A minibinder against a LytTR family transcriptional regulator

The starting design was a helical minibinder of 81 residues, modelled against the strands and loops of a LytTR family transcriptional regulator. All structures and binding effects described here were computed, and however plausible they look, none was measured.

The target sequence, which may be a single domain of the protein: MQTFFFVKEQGRYVRVDFASILFIEARSNYVQIVTGSRVFMCLVSMRQIEKLLPADSFCRVHRSYIVGISSIQSFDKERIYLDDRMIPIGDRYRSALHRSVTMVRCKNGDSVLMGEEDESFVLMDDED

The starting binder: MSEETFKTIVSFVILFIFRGNPDQAVKLLKEFLGLSDEKAKKVVDFVLKVKKEHGLTLEDYDNYDLLKDYPEIKDFVKSNL

Backbone model:
């Protein structure tokens, strides 16, 4: 299984390791691939590039964004936070994000009491 | 900005110029390199001059590193930053 692809830059193909990709942003007529060290630009669609990426390592989170799952530092209902960047979560993409990451449900903010069984304690029914 | 990212931006500017879309090239120069509209158009005109002078085509873009072969393009962009 390959862990990289090549992006054409003029007369050569340049290796891009999947582990280096932080996110991919759609522009009006190209995509921008942002890594920790540099940026690449490609005349491809988001649909095309999404198919080339490992589904267990990348998630389409917005019509205009694909994020590397390992680059996510935190997220809330509407936004994903990378080290120095914020990426919006599209409403239609939120469920896919939640299925793509492992979330630990902590009981300190829920109404579940320790040692009691009620509807809020059904954390094992969480949509992991 | 890394030198590699700068070269990527300029390379993409050349691509749009060679594909017959100088307006997109102006937008890239303004957005990513901060050039004024006037300076961005000067860069586009300079790249077109180099293209015409050397008979360069989209095939040449696809097969050669034009930033290496024509360093005056990068130098001209830098002089307009």
């Amino acid at each position: 299984m390959q862990t990289f692809f090549f992006v054409k830059e003029q007369g050569r193909y340049v290796r891009v390791d999947f582990a280096s990709i932080l996110f991919i942003e759609a522009r009006s007529n190209y995509v921008q691939i942002v890594t920790g060290s540099r940026v690449f630009m490609c005349l491809v669609s988001m649909r095309q590039i999404e198919k080339l990426l490992p589904a267990d390592s990348f998630c389409r989170v917005h019509r205009s964004y694909i994020v590397g799952i390992s680059s996510i530092q935190s997220f809330d209902k509407e936004r994903i936070y990378l080290d120095d960047r914020m990426i919006p979560i599209g409403d239609r993409y939120r469920s896919a994000l939640h299925r793509s990451v492992t979330m630990v449900r902590c009981k300190n903010g829920d109404s579940v009491l320790m040692g009691e069984e009620d509807e809020s304690f059904v954390l094992m029914d969480d949509e992991d | 900005m890394s030198e590699e990212t700068f070269k990527t931006i300029v390379s993409f500017v050349i691509l749009f110029i060679f594909r017959g879309n100088p307006d997109q090239a102006v937008k890239l120069l303004k957005e990513f390199l901060g050039l004024s509209d006037e300076k961005a158009k000067k860069v586009v005109d300079f790249v077109l001059k180099v293209k015409k002078e050397h008979g360069l085509t989209l095939e040449d873009y696809d097969n050669y590193d034009l930033l290496k072969d024509y360093p005056e393009i990068k130098d001209f962009v830098k002089s307009n930053l």

Helix 1 of the binder supplied much of the interface. Its E4, T5, T8 and S11 made largely polar contacts around target E9, Q10, R38 and V39, while F12 and F16 rested on a hydrophobic patch that included target Y30, M41 and L43. From helix 2, L28 and F32 met the same patch and E31 paired with target R27. Helix 4 and the following loop reached target K8 and Q10. This design was the first lead, and each variant was built on the current lead and compared with it. Substitutions always refer to the binder.

E31D left predicted affinity about the same. Glutamate had formed a salt bridge with target R27, which aspartate, one methylene shorter, hardly reached. New contacts from binder L28 to target M41 and from binder D62 to target G11 may have offset the loss. The starting design remained the lead.

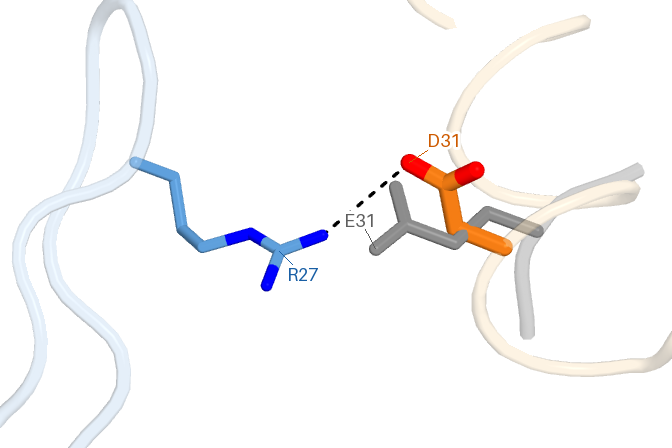
E31D beside target R27, with the old side chain in gray, the new one in orange and the target in blue. Each close-up shows one of several predicted models, with close polar atoms joined by dashes; some don't hold up in repeat predictions, and the text doesn't count them.

D62L, in helix 4, was predicted to impair binding and was dropped. Both residues hydrogen-bonded to target K8 through their own backbone, so the direct contacts did not explain the result. Possibly a negative charge suited the neighborhood of that lysine better than a hydrocarbon did.

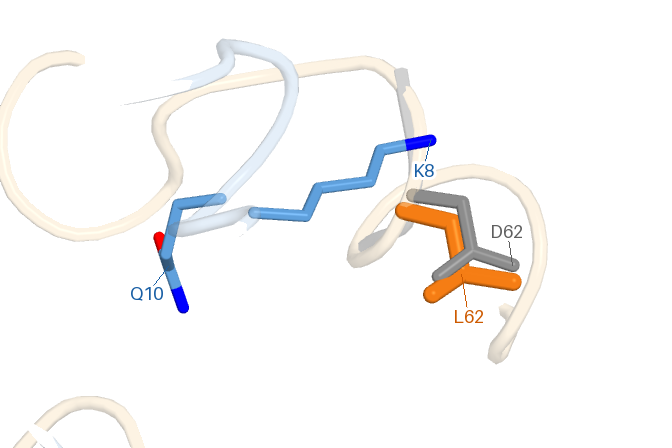
D62L with target K8 and Q10.

With Y64K, predicted affinity was higher. The tyrosine, in a binder loop, had only grazed target Q10 and G11, whereas the lysine formed a backbone-to-backbone hydrogen bond with G11. Since that bond used no side-chain atoms, the benefit may have come from how the loop settled. This variant became the current lead.

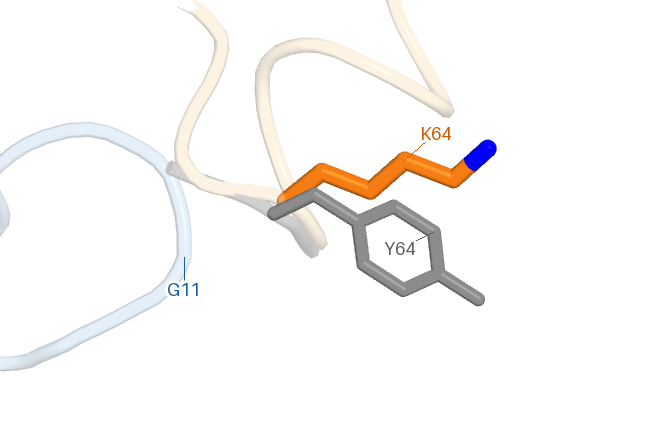
Y64K with target G11.

T8S, in helix 1, was predicted to be damaging. Serine preserved the hydrogen bonds to target E9 and R38, but lost threonine's bond to the backbone of target V39 and its packing against target F40 and M41. Binder F32 also came away from M41. Threonine's extra methyl group apparently helped in this setting, and the lead was unchanged.

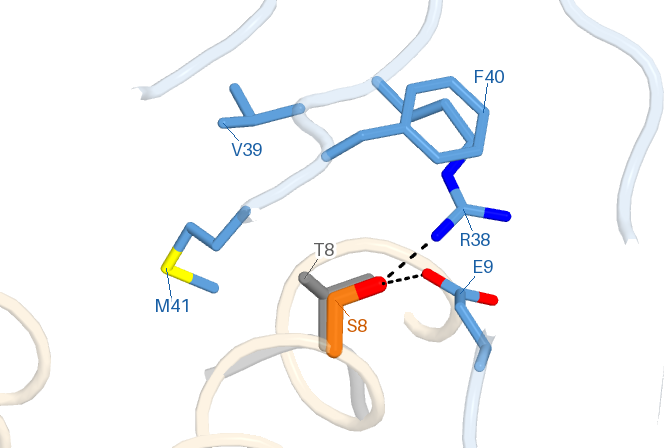
T8S with target E9, R38, V39, F40 and M41.

E4D, near the start of helix 1, was predicted to improve binding. Glutamate had both lain against target R38 and formed a salt bridge with it, and aspartate retained only the packing. The contacts did not account for the gain, though a shorter side chain generally gives up less freedom on binding. The current lead now carried E4D+Y64K.

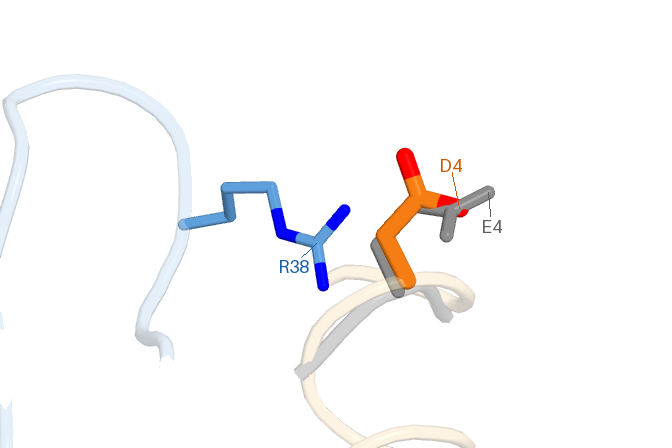
E4D with target R38.

Predicted affinity was lower for T8S+Q24K. Binder S8 again held the hydrogen bonds to target E9 and R38 without packing on target F40 and M41. In helix 2, K24 gained a hydrogen bond to target S28, which glutamine had only brushed. Binder I9 and F32 picked up contacts, but F12 lost target C42, and F16 lost target N29 and L43. The effect of Q24K could not be separated out, and the pair was set aside.

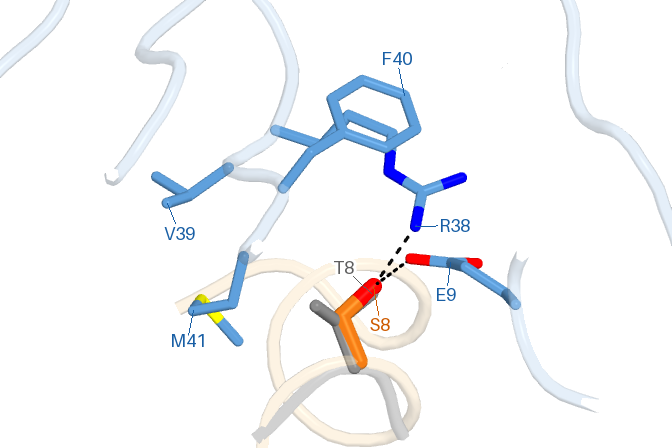
The T8S substitution of T8S+Q24K, with target E9, R38, V39, F40 and M41.

F12L+Q24P was predicted to be severely damaging and was discarded. Binder F12 had lain against target Y30, M41, C42 and L43, while Q24 sat at the margin of the interface. The variant could not be placed reliably on the target, so its contacts were unknown. Leucine may have covered the patch poorly, or proline, which lacks a backbone amide hydrogen, may have disturbed helix 2.

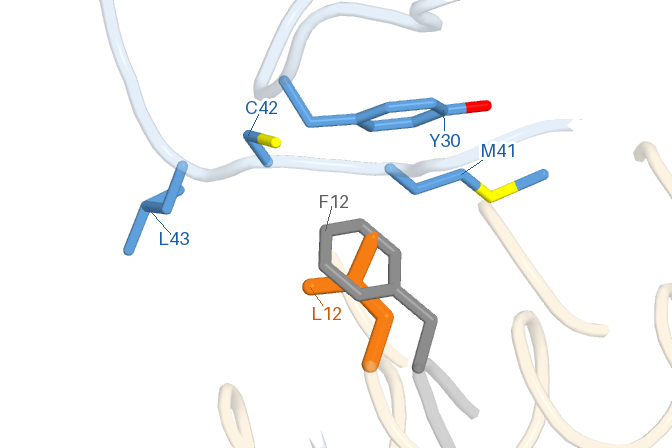
The F12L substitution of F12L+Q24P, with target Y30, M41, C42 and L43.

T8S+F32L was predicted to be advantageous. Binder S8 kept its bonds to target E9 and R38 and gave up packing as before. In helix 2, F32 had pressed on target R27, Q32 and M41, while leucine only skimmed target R27, Y30 and Q32. Elsewhere, binder S2 bonded to the backbone of target S37, I9 met target M41, and D62 formed a salt bridge with target K8, although binder F12, L15 and F16 shed some packing.

The smaller residues may have let the binder seat itself differently. The earlier results with T8S suggested a role for F32L, but it was never tried alone, so the gain belonged to the pair. The current lead became E4D+T8S+F32L+Y64K.

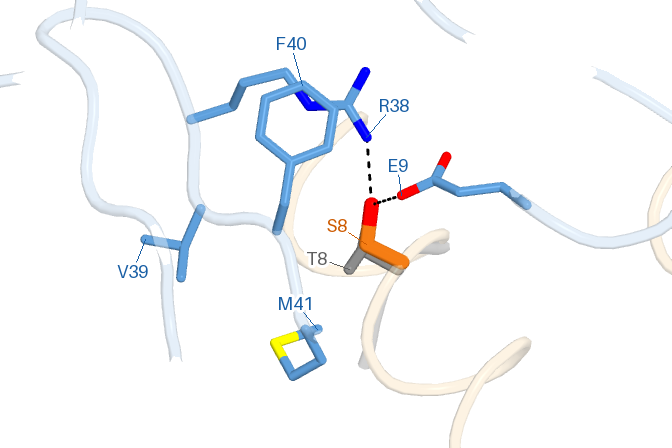
The T8S substitution of T8S+F32L, with target E9, R38, V39, F40 and M41.

L28A gave much lower predicted affinity and was not kept. Leucine had extended from helix 2 onto the ring of target Y30, which alanine scarcely reached. Hydrogen bonds to target S37 and Q10 and the salt bridge to target R27 also disappeared, despite new contacts elsewhere. The leucine therefore seemed to help position the whole binder.

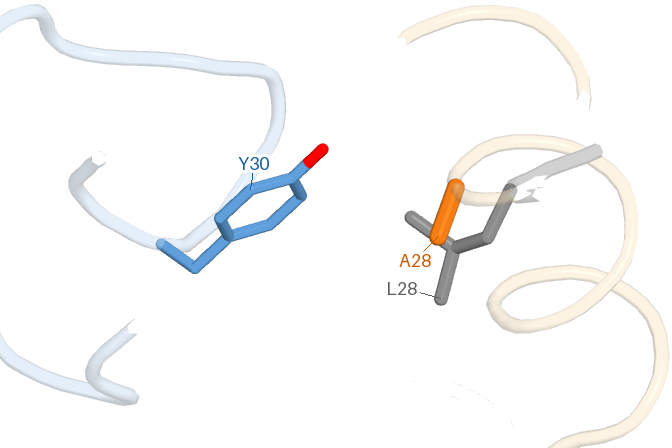
L28A with target Y30.

L32V was predicted to impair binding greatly, so leucine stayed. Both side chains made only glancing contact with target R27, Y30 and Q32. The binder gained packing on target M41, C42 and L43 but lost the salt bridge to target K8. These changes hardly explained so large an effect, though valine's shorter reach and poorer fit to helices may have contributed.

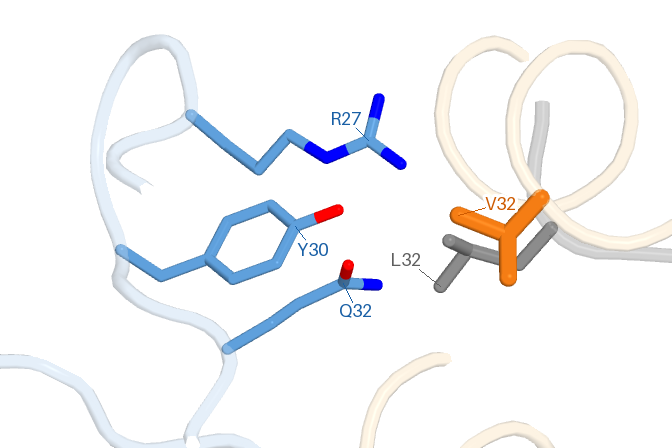
L32V with target R27, Y30 and Q32.

I9V, in helix 1, was predicted to be tolerated, with no clear change in affinity. Valine rested on target M41 as isoleucine had, suggesting that the extra carbon was dispensable. The current lead retained I9.

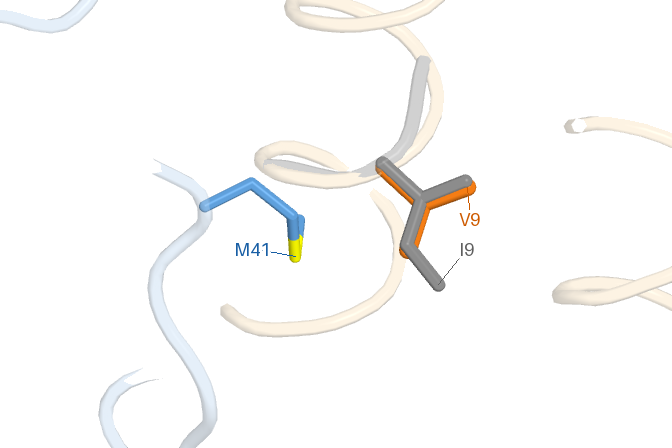
I9V with target M41.

For R19M, predicted affinity was essentially unchanged. Arginine and methionine alike made only faint contact from helix 1 to target L43, so the charge probably mattered little there. The substitution was not carried forward.

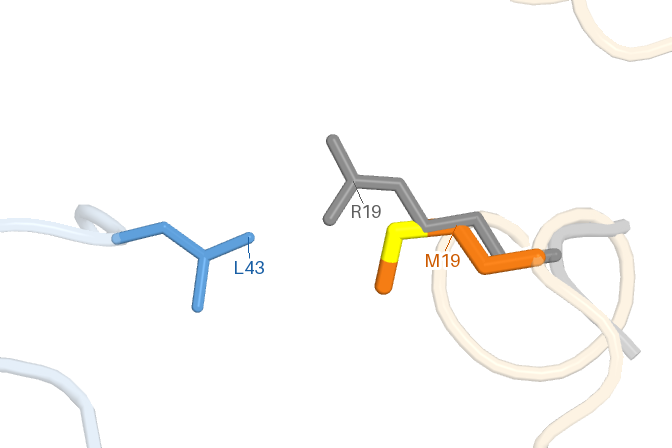
R19M with target L43.

L32A was predicted to be highly damaging and was rejected. Leucine's light contact with target R27, Y30 and Q32 gave way to no consistent contact at all. Binder F12, L15 and L28 gained packing, as they had with L32V. In both cases the binder may have shifted to accommodate a smaller residue, and the added contacts did not signal a better design.

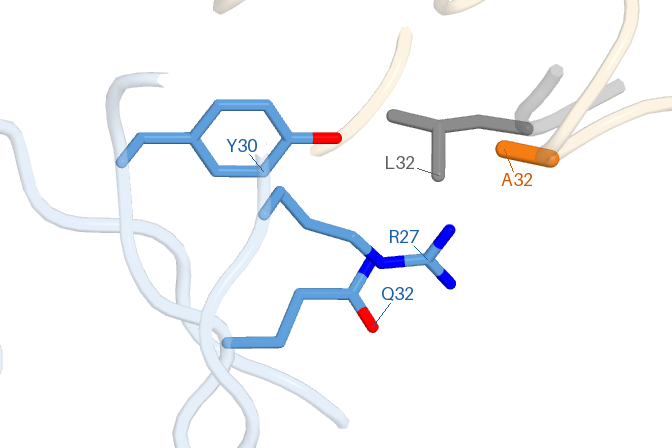
L32A with target R27, Y30 and Q32.

With F12V+F16Y, both in helix 1, predicted affinity was far lower. V12 still touched target M41 and L43 but no longer Y30, while Y16 lay on target L43 as phenylalanine had. Polar links to target S37, R38 and K8 were lost, and new contacts formed with target M41. Removal of the ring at binder position 12 was a plausible cause, but neither substitution was isolated. The lead kept both phenylalanines.

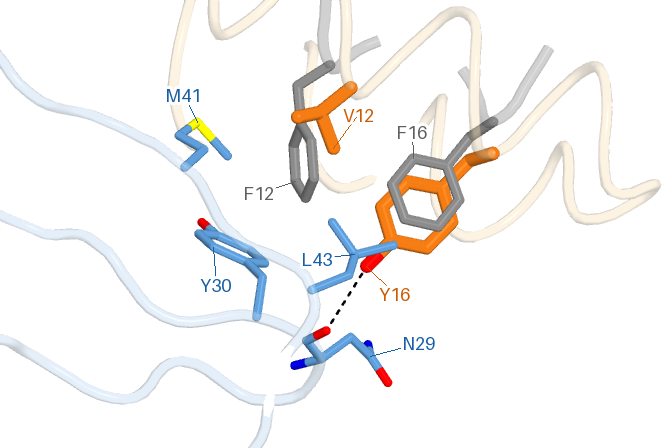
F12V+F16Y with target N29, Y30, M41 and L43.

L32E was predicted to impair binding sharply. In place of leucine's light touch, glutamate made a salt bridge with target R27 and hydrogen bonds with target Y30 and Q32. However, binder E31 lost its own bridge to R27, and binder D62 lost its bridge to target K8. The new bonds may have been too little to repay those losses and the cost of stripping water from a carboxylate. The lead stood.

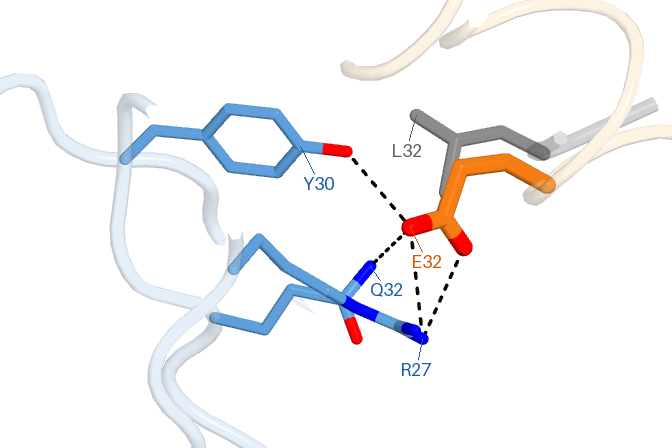
L32E with target R27, Y30 and Q32.

L28V lowered predicted affinity and was not adopted. Valine still packed against target Y30, and binder L32 gained target M41, but the salt bridge to target K8 was absent. The penalty was smaller than with alanine, consistent with a preference for hydrophobic reach at binder position 28.

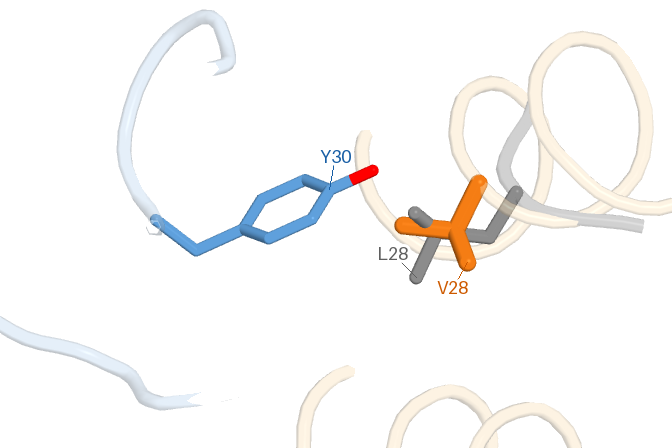
L28V with target Y30.

T5D, in helix 1, was predicted to be very damaging, and threonine was retained. Aspartate preserved the hydrogen bond to the backbone of target V39 but not the packing against that residue. Binder S2, D4 and K64 also lost their contacts with target S37, R38 and G11, respectively. The site appeared to favor a neutral side chain able to bond and pack at once.

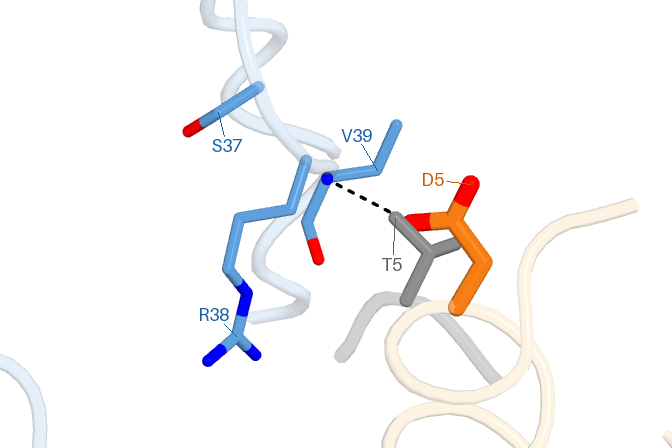
T5D with target S37, R38 and V39.

Predicted affinity was much lower for I9V+L67Y, which was discarded. V9 maintained the contact with target M41, and loop residue 67 only grazed target Q10 as either leucine or tyrosine. The salt bridge to target K8 was lost, while packing on target C42 and L43 was added. Because I9V alone had been neutral on the same lead, L67Y was the likely cause, perhaps through crowding within the binder. Its target contacts offered no explanation.

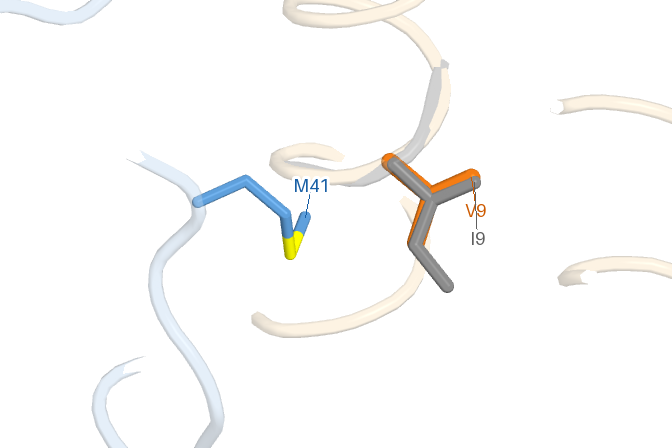
The I9V substitution of I9V+L67Y, with target M41.

S11T, in helix 1, was predicted to impair binding. Serine had both packed against target Q10 and hydrogen-bonded to it, whereas threonine only packed. Binder F16 also lost target L43, and the salt bridge to target K8 disappeared. The added methyl group may have turned the hydroxyl away from its partner, and the lead kept S11.

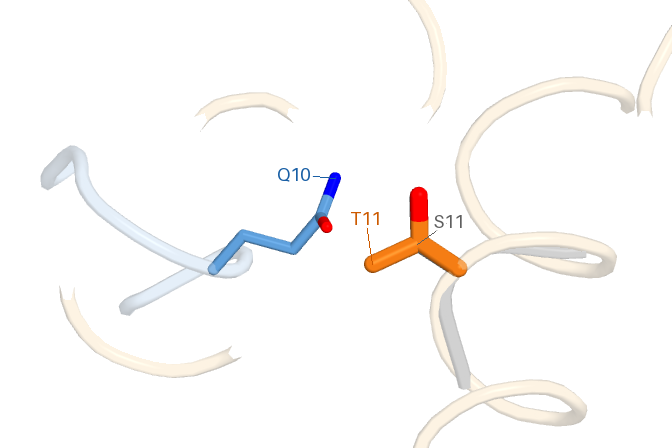
S11T with target Q10.

The best design overall was E4D+T8S+F32L+Y64K, with a confidently modelled interface and far higher predicted affinity than the start.

Its sequence: MSEDTFKSIVSFVILFIFRGNPDQAVKLLKELLGLSDEKAKKVVDFVLKVKKEHGLTLEDYDNKDLLKDYPEIKDFVKSNL

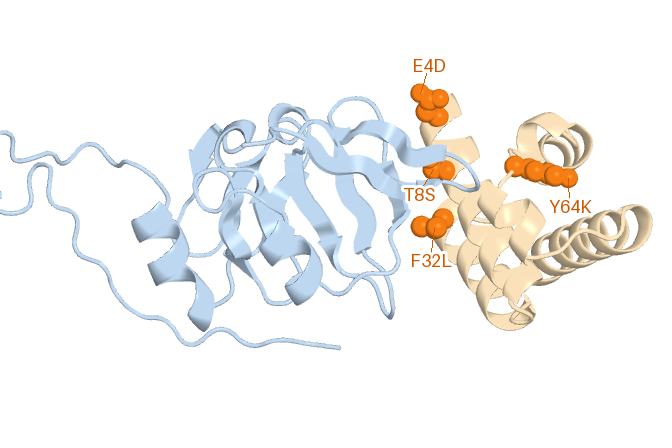
The final complex, with the target in pale blue, the binder in pale orange and the side chains changed by E4D+T8S+F32L+Y64K as orange spheres.

Taken together, the predictions favored a binder that covered target Y30, M41 and L43 with hydrophobic side chains: phenylalanines at 12 and 16, though these were changed only in pairs, and leucine at 28. At binder position 32 they favored leucine, introduced together with S8, and strongly disfavored valine, alanine and glutamate.

Around that patch, they favored small polar residues along helix 1, with D4 against target R38, T5 on target V39, S8 bonding to target E9 and R38, and S11 bonding to target Q10. An acidic residue at binder position 62 suited target K8, and lysine at 64 came with a backbone bond to target G11. Binder positions 9, 19 and 31 each tolerated the substitution tried. The changes to avoid were shrinking the leucines at 28 and 32, placing an acid at 5 or 32, branching the side chain at 11 and, probably, putting tyrosine at 67.